# Redesigning a minibinder for a YlxP-like protein

The target was a YlxP-like protein from Eubacteriales, possibly a single domain of it. Its binding site lay mostly on beta strands, with a few adjoining loop residues.

Target sequence: MVIGIMKVRLFSSDPQSLKDKRRLVKSLVERLKNKFNISVAETGDLDSWNRCELGIACVSNEAAHADSMLATVIRYIENDGWLEVTDYSTELVYMNE

Starting minibinder, 81 residues: DEEDEDFVVEFEANGTTYTFEFDADTESLTLTEVSPSGETTTTTEKMSRAKAIFITKAIFENLGGDESASKGDLEILIALQ

Structure prediction before any mutation:
């Protein structure tokens, strides 16, 4: 079992309140979960109007598949365009093999 | 002491029992799998508590875990909303 982990830092100047930011983030999280077989959570910048950090995880039997899925997810977020990707990082964790 | 807090979550999927144990002293997550035949495997990896929660949740969701049928510190399954 291989776990692909990605942290994504996002920015938007559009929100006029914390509630506006949470609505944008919730919408993105829902679209990601509907499009990909992944786990997604907001993991940082919870009190910021303009920034958020997402944690993304995928589970696979193959490291190459986990890497490919994370690459596809980050491209989707970038092309979605509602929130700007300011940086991201990826990691593979091997559990039980 | 929140930074020293252990957790345990147990659930069943496809006849296999999965137990996730985080030990704050060693900063490690242990996954124990007990197959329907009773064969047991254990894997331990060092990681932060936050990463352990996230990995536990990711595996739980991937295997189709049911919170209502799960045991232990179930609040950790909702902590990363």
């Amino acid at each position: 079992m291989v776990i692909g982990i990605m942290k994504v830092r996002l920015f938007s100047s559009d929100p006029q309140s914390l509630k506006d930011k949470r609505r944008l983030v919730k919408s993105l999280v829902e679209r990601l979960k509907n499009k990909f077989n992944i786990s997604v959570a907001e993991t940082g910048d919870l009190d910021s109007w303009n920034r958020c950090e997402l944690g993304i995880a995928c589970v696979s039997n193959e490291a190459a598949h986990a890497d490919s899925m994370l690459a596809t997810v980050i491209r989707y977020i970038e092309n979605d365009g509602w929130l700007e990707v300011t940086d991201y990082s990826t990691e593979l964790v091997y559990m039980n093999e | 002491d929140e930074e020293d807090e252990d957790f345990v979550v147990e659930f069943e999927a496809n006849g296999t029992t999965y137990t996730f144990e985080f030990d704050a002293d060693t900063e490690s997550l242990t996954l124990t799998e007990v197959s329907p035949s009773g064969e047991t495997t254990t894997t331990t990896e060092k990681m932060s508590r936050a990463k352990a929660i996230f990995i536990t949740k990711a595996i739980f969701e991937n295997l189709g875990g049911d919170e209502s049928a799960s045991k232990g510190d179930l609040e950790i399954l909702i902590a990363l909303q």

All structures and binding outcomes here were computed, not measured. At each step, a script made substitutions in the baseline, meaning the best design so far.

## Step 1: Phe54Thr + Asn62Thr

Think of Phe54Thr + Asn62Thr as a predicted downgrade to binding. From the binder's first helix, Phe54 had rested on target Gly55, Ile56 and Ala57, and Asn62 on target Val59. The variant could not be placed reliably and was dropped. Threonine may have been too small to replace the ring.

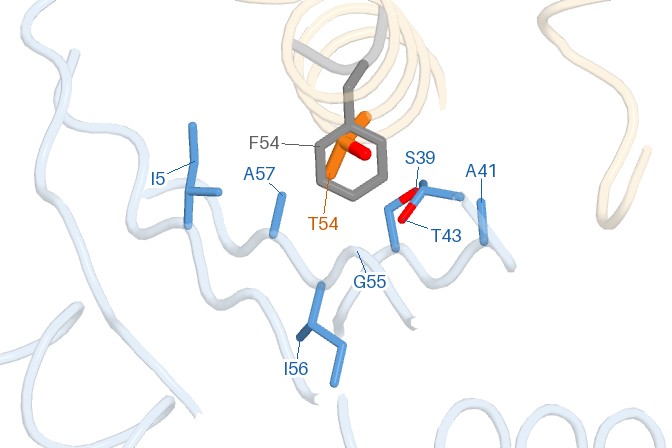
Phe54Thr near target Gly55, Ile56 and Ala57, with the old side chain gray, the new one orange and target residues blue. In every panel, a dashed line is a polar contact in that particular model; the text goes by what most predictions agree on, which may be fewer bonds.

## Step 2: Leu29Val + Ile59Tyr

Applied to the baseline, Leu29Val + Ile59Tyr disfavored predicted binding. Binder Leu29 had grazed target Met95, while Ile59 lay against target Met1 and Ile3. A bulky tyrosine might have crowded that hydrophobic patch, but the variant's position was uncertain. Neither substitution was kept.

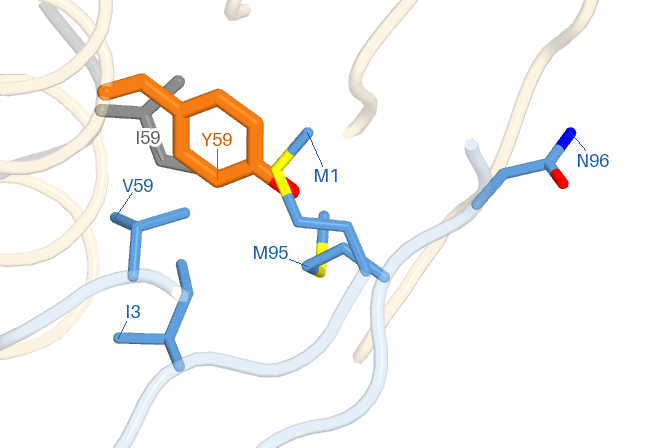
Ile59Tyr beside target Met1, Ile3 and Val59.

## Step 3: Ser68Thr + Lys71Arg

The computed consequence of Ser68Thr + Lys71Arg was preserved binding. Both were conservative changes in a binder loop, with no lasting target contact before or after. The baseline stayed.

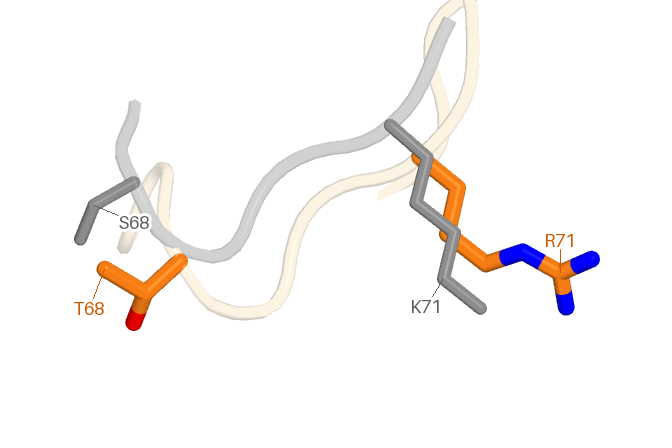
Ser68Thr + Lys71Arg, with no target residue close enough to draw.

## Step 4: Met47Arg + Ile59Thr

Met47Arg + Ile59Thr amounted to a downgrade in modelled binding and was discarded. Binder Met47 had brushed target Val93 and Met95, and Ile59 had covered target Met1 and Ile3. No dependable pose emerged, though both substitutions plausibly brought unwelcome polarity to a greasy surface.

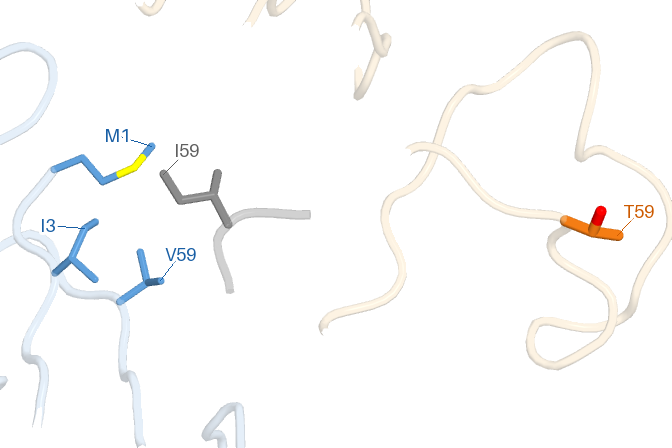
Ile59Thr, laid onto the earlier pose, near target Met1, Ile3 and Val59.

## Step 5: Asn62Glu + Leu80Lys

On the same baseline, Asn62Glu + Leu80Lys was predicted to disfavor binding. Binder Asn62 had met target Val59, and Leu80, in the second helix, had just reached target Ala41. Charges beside these nonpolar residues may have been costly, but the rejected variant had no reliable placement.

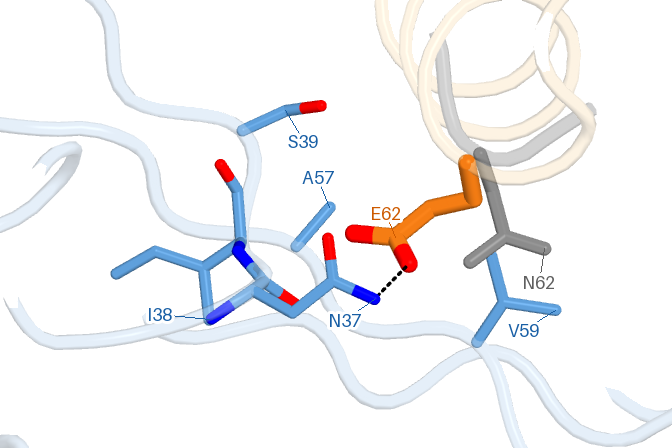
Asn62Glu near target Asn37, Ser39 and Val59.

## Step 6: Phe54Glu + Gln81Asp

Phe54Glu + Gln81Asp resulted in weaker predicted binding and was set aside. The binder's terminal Gln81 had no stable contact to lose, so the likelier cause was a charge replacing the ring over target Gly55, Ile56 and Ala57. The new contacts could not be established.

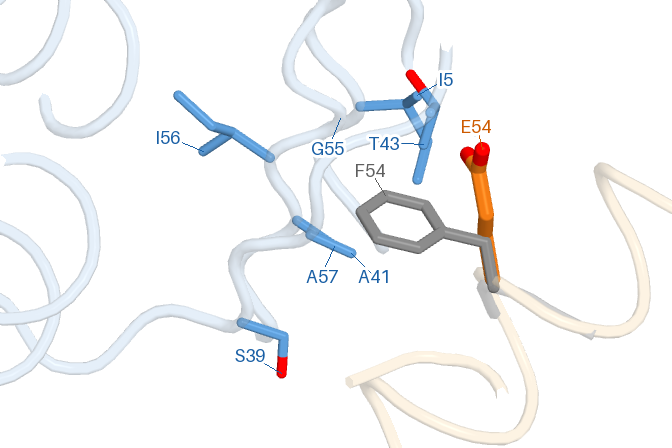
Phe54Glu, overlaid on the earlier pose, by target Gly55, Ile56 and Ala57.

## Step 7: Phe54Asn + Asn62Met

Count Phe54Asn + Asn62Met as a downgrade to expected binding. The pair altered the binder residues touching target Gly55 to Ala57 and Val59, and left no trustworthy pose. A polar residue at binder position 54 was again a suspect, although never tested alone. The starting design remained the baseline.

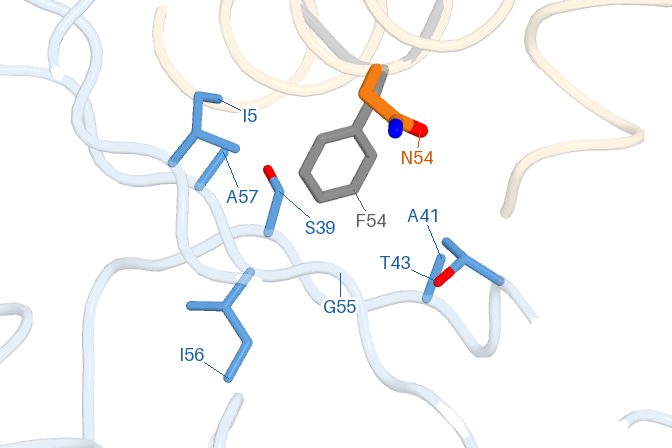
Phe54Asn, superimposed on the earlier pose, by target Gly55, Ile56 and Ala57.

## Step 8: Asn62Gln

Applied alone, Asn62Gln favored predicted binding. Asparagine had leaned only on target Val59. Glutamine packed against target Ile38, Cys58 and Val59, and hydrogen-bonded to Ser39 and the backbone of Ala57 and Val59. Its extra methylene apparently brought the same amide group within reach of these partners. This became the baseline.

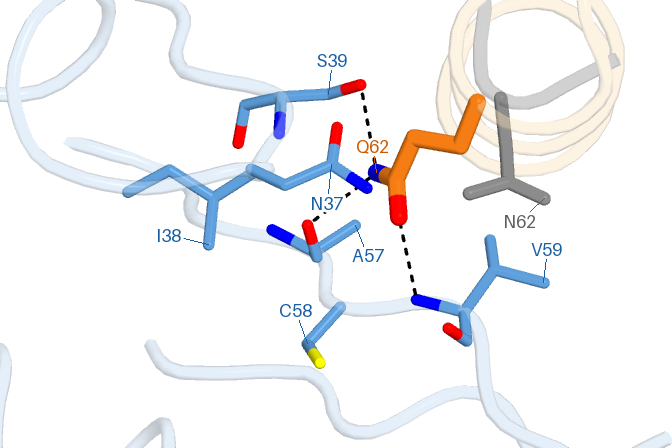
Asn62Gln among target Ile38, Ser39, Ala57, Cys58 and Val59.

## Step 9: Thr26Glu + Thr41Arg + Glu45Arg + Lys71Glu

The modelled consequence of Thr26Glu + Thr41Arg + Glu45Arg + Lys71Glu was strengthened binding, and all four were carried forward. On the binder's fourth strand, Arg45 retained glutamate's packing against target Met95, adding a hydrogen bond to the Tyr94 backbone and a salt bridge with Glu97.

Binder Arg41 newly grazed target Asn96, loop positions 26 and 71 stayed out of contact, and binder Leu29 lost its packing against target Met95. The charge reversal at 45 seemed well suited to the target's acidic end, but its contribution was not isolated.

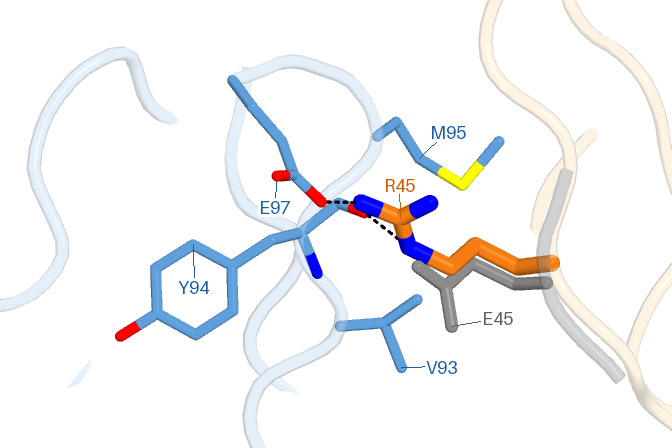
Glu45Arg beside target Tyr94, Met95 and Glu97.

## Step 10: Leu77Tyr

Think of Leu77Tyr as a computed downgrade to binding. Neither side chain at this position in the binder's second helix steadily touched the target, so the contacts offered no explanation. Leucine stayed.

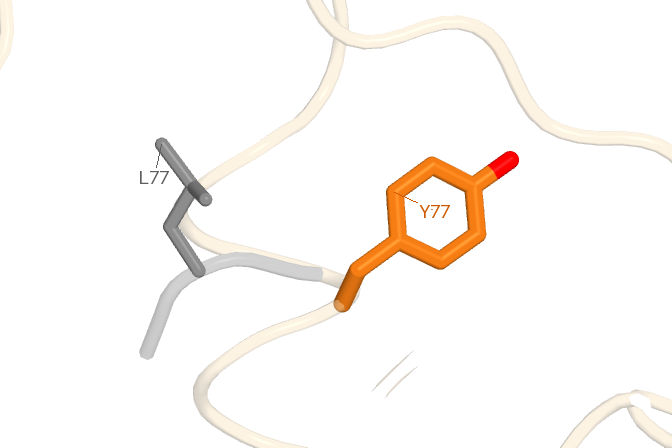
Leu77Tyr, with the old binder laid onto the new pose and no target residue in range.

## Step 11: Asp6Ser + Met47Ile + Ile55Leu + Gln62Ala

Introduced together, Asp6Ser + Met47Ile + Ile55Leu + Gln62Ala strongly disfavored predicted binding and were rejected. Binder Ile55 had nestled against target Ile3, Ile5 and Val93, whereas Met47 made only glancing contact and Asp6 none that persisted. Alanine could not supply Gln62's side-chain hydrogen bonds, a likely cost. Leucine's different branching may also have mattered, but the pose was unresolved.

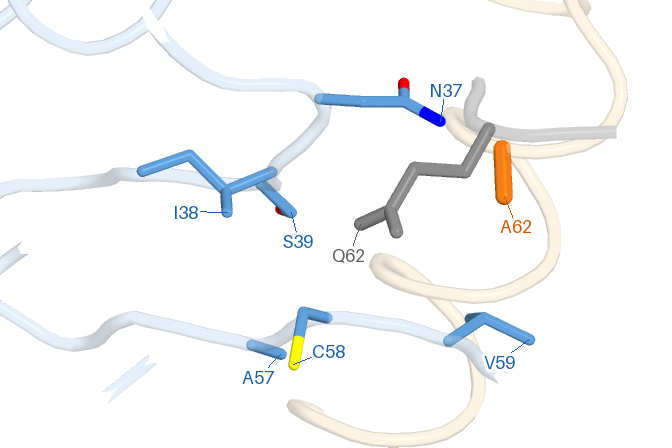
Gln62Ala near target Ser39, Ala57 and Val59.

## Step 12: Phe54Thr + Ala58Thr

Phe54Thr + Ala58Thr led to much weaker modelled binding, so the baseline held. Besides removing the binder's ring, the pair enlarged Ala58, which had lightly touched target Ser39, Ala57 and Val59. Lost packing and added crowding were both possible, with no credible pose to distinguish them.

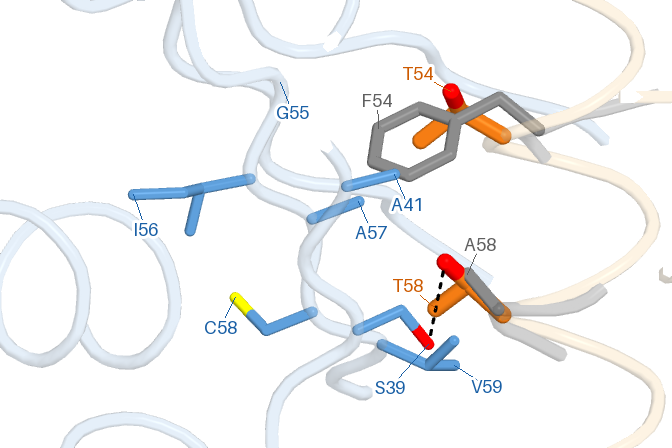
Phe54Thr + Ala58Thr near target Ser39, Gly55, Ala57 and Val59.

## Step 13: Phe20Leu + Asp66Glu

Phe20Leu + Asp66Glu was an upgrade to predicted binding and entered the baseline. Binder position 20, on the second strand, and position 66, in a loop, had no sustained target contact in either form. The contacts left this gain unexplained.

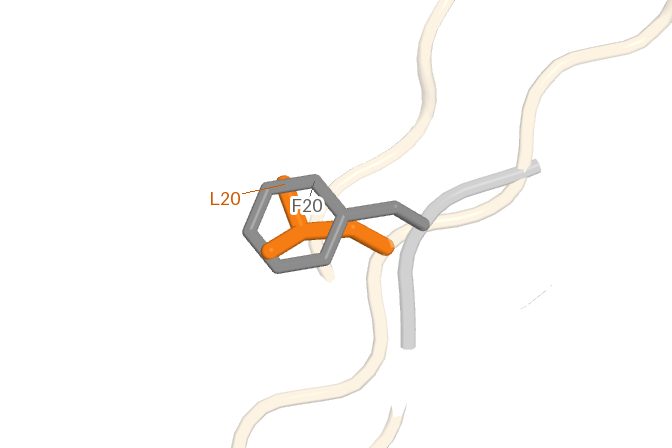
Phe20Leu, with no target residue near enough to show.

## Step 14: Arg41Tyr + Thr43Ala

Applied to that baseline, Arg41Tyr + Thr43Ala was neutral for computed binding and was not adopted. Binder Ala43 sat against target Met95 and Asn96 as threonine had, suggesting that the hydroxyl was dispensable. Binder Tyr41 skimmed target Glu97, where arginine had skimmed Asn96 as well.

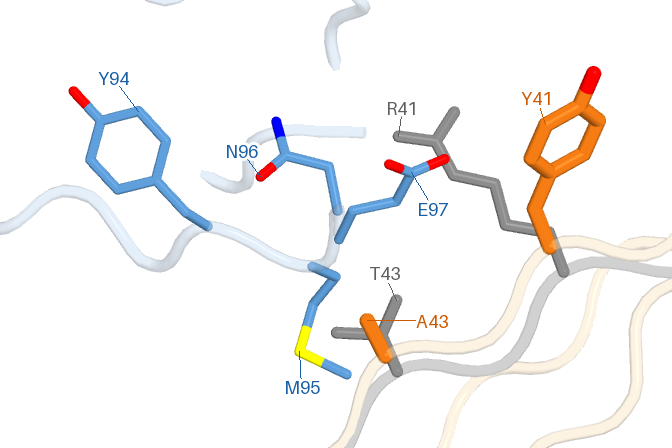
Arg41Tyr + Thr43Ala alongside target Met95, Asn96 and Glu97.

## Step 15: Lys57Ile + Ile76Gln

The predicted consequence of Lys57Ile + Ile76Gln was stronger binding, and both were kept. Binder position 57 only brushed target Ser39 before and after, and position 76 remained out of contact. Binder Ile59 even lost its packing against target Ile3, so the contacts did not account for the improvement.

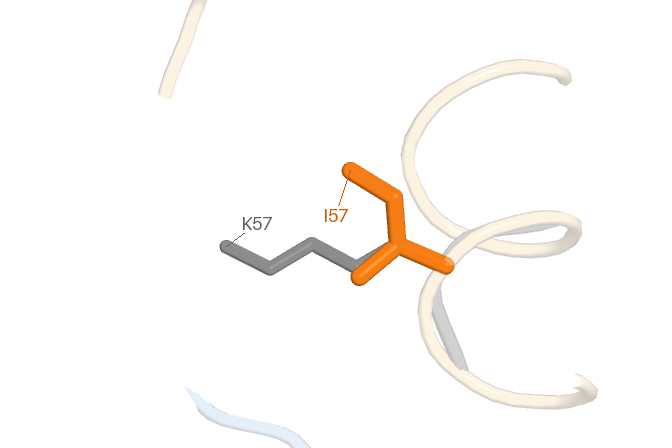
Lys57Ile, with no target residue within drawing distance.

## Step 16: Glu2Pro

Regard Glu2Pro as a neutral substitution for expected binding. Neither residue engaged the target from the binder's opening loop, which seemed to tolerate proline's rigidity. The baseline was unchanged.

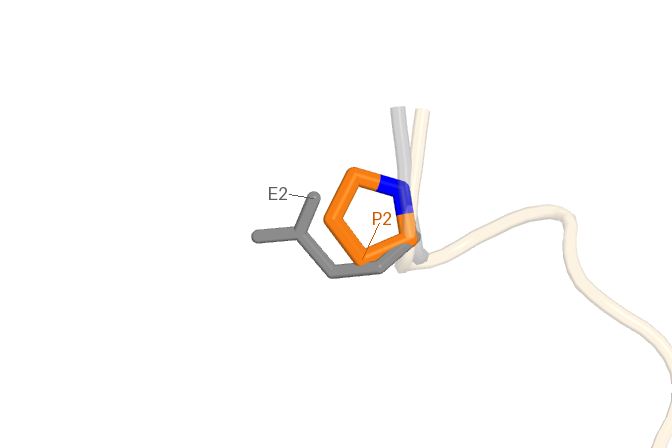
Glu2Pro, with no target residue close enough to appear.

## Step 17: Arg45Trp + Gln81Met

Added to the baseline, Arg45Trp + Gln81Met sharply disfavored modelled binding. By then, binder Arg45 hydrogen-bonded to the backbone of target Tyr94 and Asn96. Tryptophan kept the Tyr94 bond and lay across target Val93, Tyr94 and Met95, but lost the Asn96 bond. Binder Met81 grazed target Glu42 in addition to Ala41.

Elsewhere, binder Ile59 regained target Ile3, while binder Leu29, Leu31 and Thr43 lost packing against target Met95, Met1 and Asn96, respectively. The rigid indole may have unsettled the surrounding fit. Both substitutions were discarded.

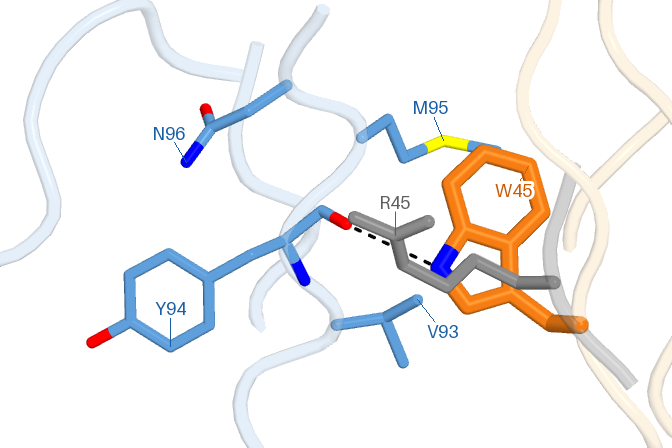
Arg45Trp against target Val93, Tyr94, Met95 and Asn96.

## Step 18: Phe54Leu + Leu74Lys

Phe54Leu + Leu74Lys left predicted binding about the same and was not carried forward. Binder Leu54 kept target Gly55 and Ala57, gave up Ser39, Ala41 and Ile56, and picked up Ile5. Binder position 74 stayed off the interface.

Binder Lys51 and Ile59 gained packing against target Glu91 and Ile3, while binder Tyr18 and Gln62 lost it against target Met1 and Cys58. Hydrophobic bulk at position 54 appeared to matter more than aromaticity.

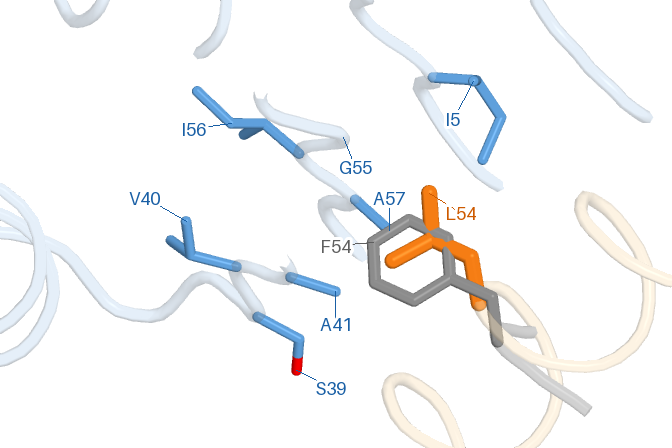
Phe54Leu over target Ile5, Gly55 and Ala57.

## The final design

The best design came from step 15, with far better predicted binding than the start and a confidently modelled interface. It carried Phe20Leu + Thr26Glu + Thr41Arg + Glu45Arg + Lys57Ile + Asn62Gln + Asp66Glu + Lys71Glu + Ile76Gln.

Final sequence: DEEDEDFVVEFEANGTTYTLEFDADEESLTLTEVSPSGETRTTTRKMSRAKAIFITIAIFEQLGGEESASEGDLEQLIALQ

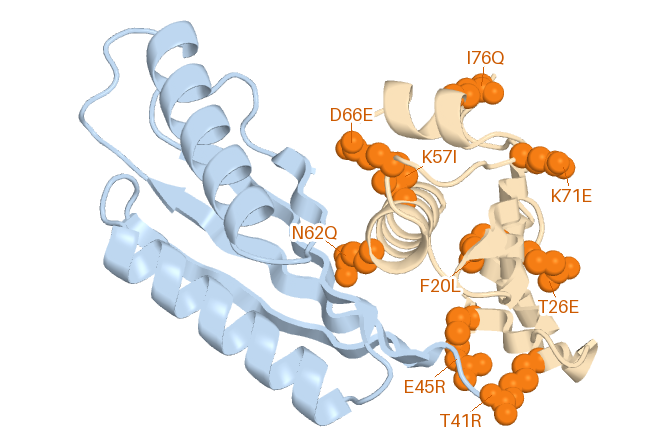
The final complex, with the target pale blue, the binder pale orange and side chains that differ from the start as orange spheres.

## What this target wants from a binder

The predictions favored a helix laying hydrophobic side chains across the target's strands: phenylalanine or leucine at binder position 54 over target Gly55 and Ala57, Ile55 against target Ile3, Ile5 and Val93, and Ile59 against target Met1. Glutamine at 62, bonding to target Ser39 and the nearby backbone, was the only gain traced to a single substitution. Binder Lys51 and Glu61 paired with target Glu91 and Ser39, but were never varied.

Along the target's tail, the predictions favored Arg45 on a binder strand, offering backbone hydrogen bonds while binder Leu29, Leu31 and a small residue at 43 surrounded target Met95.

They argued against polar or charged residues at binder position 54, tyrosine or threonine at 59, alanine at 62 and tryptophan at 45. Each was tested only alongside other substitutions, so these cautions remain inferences.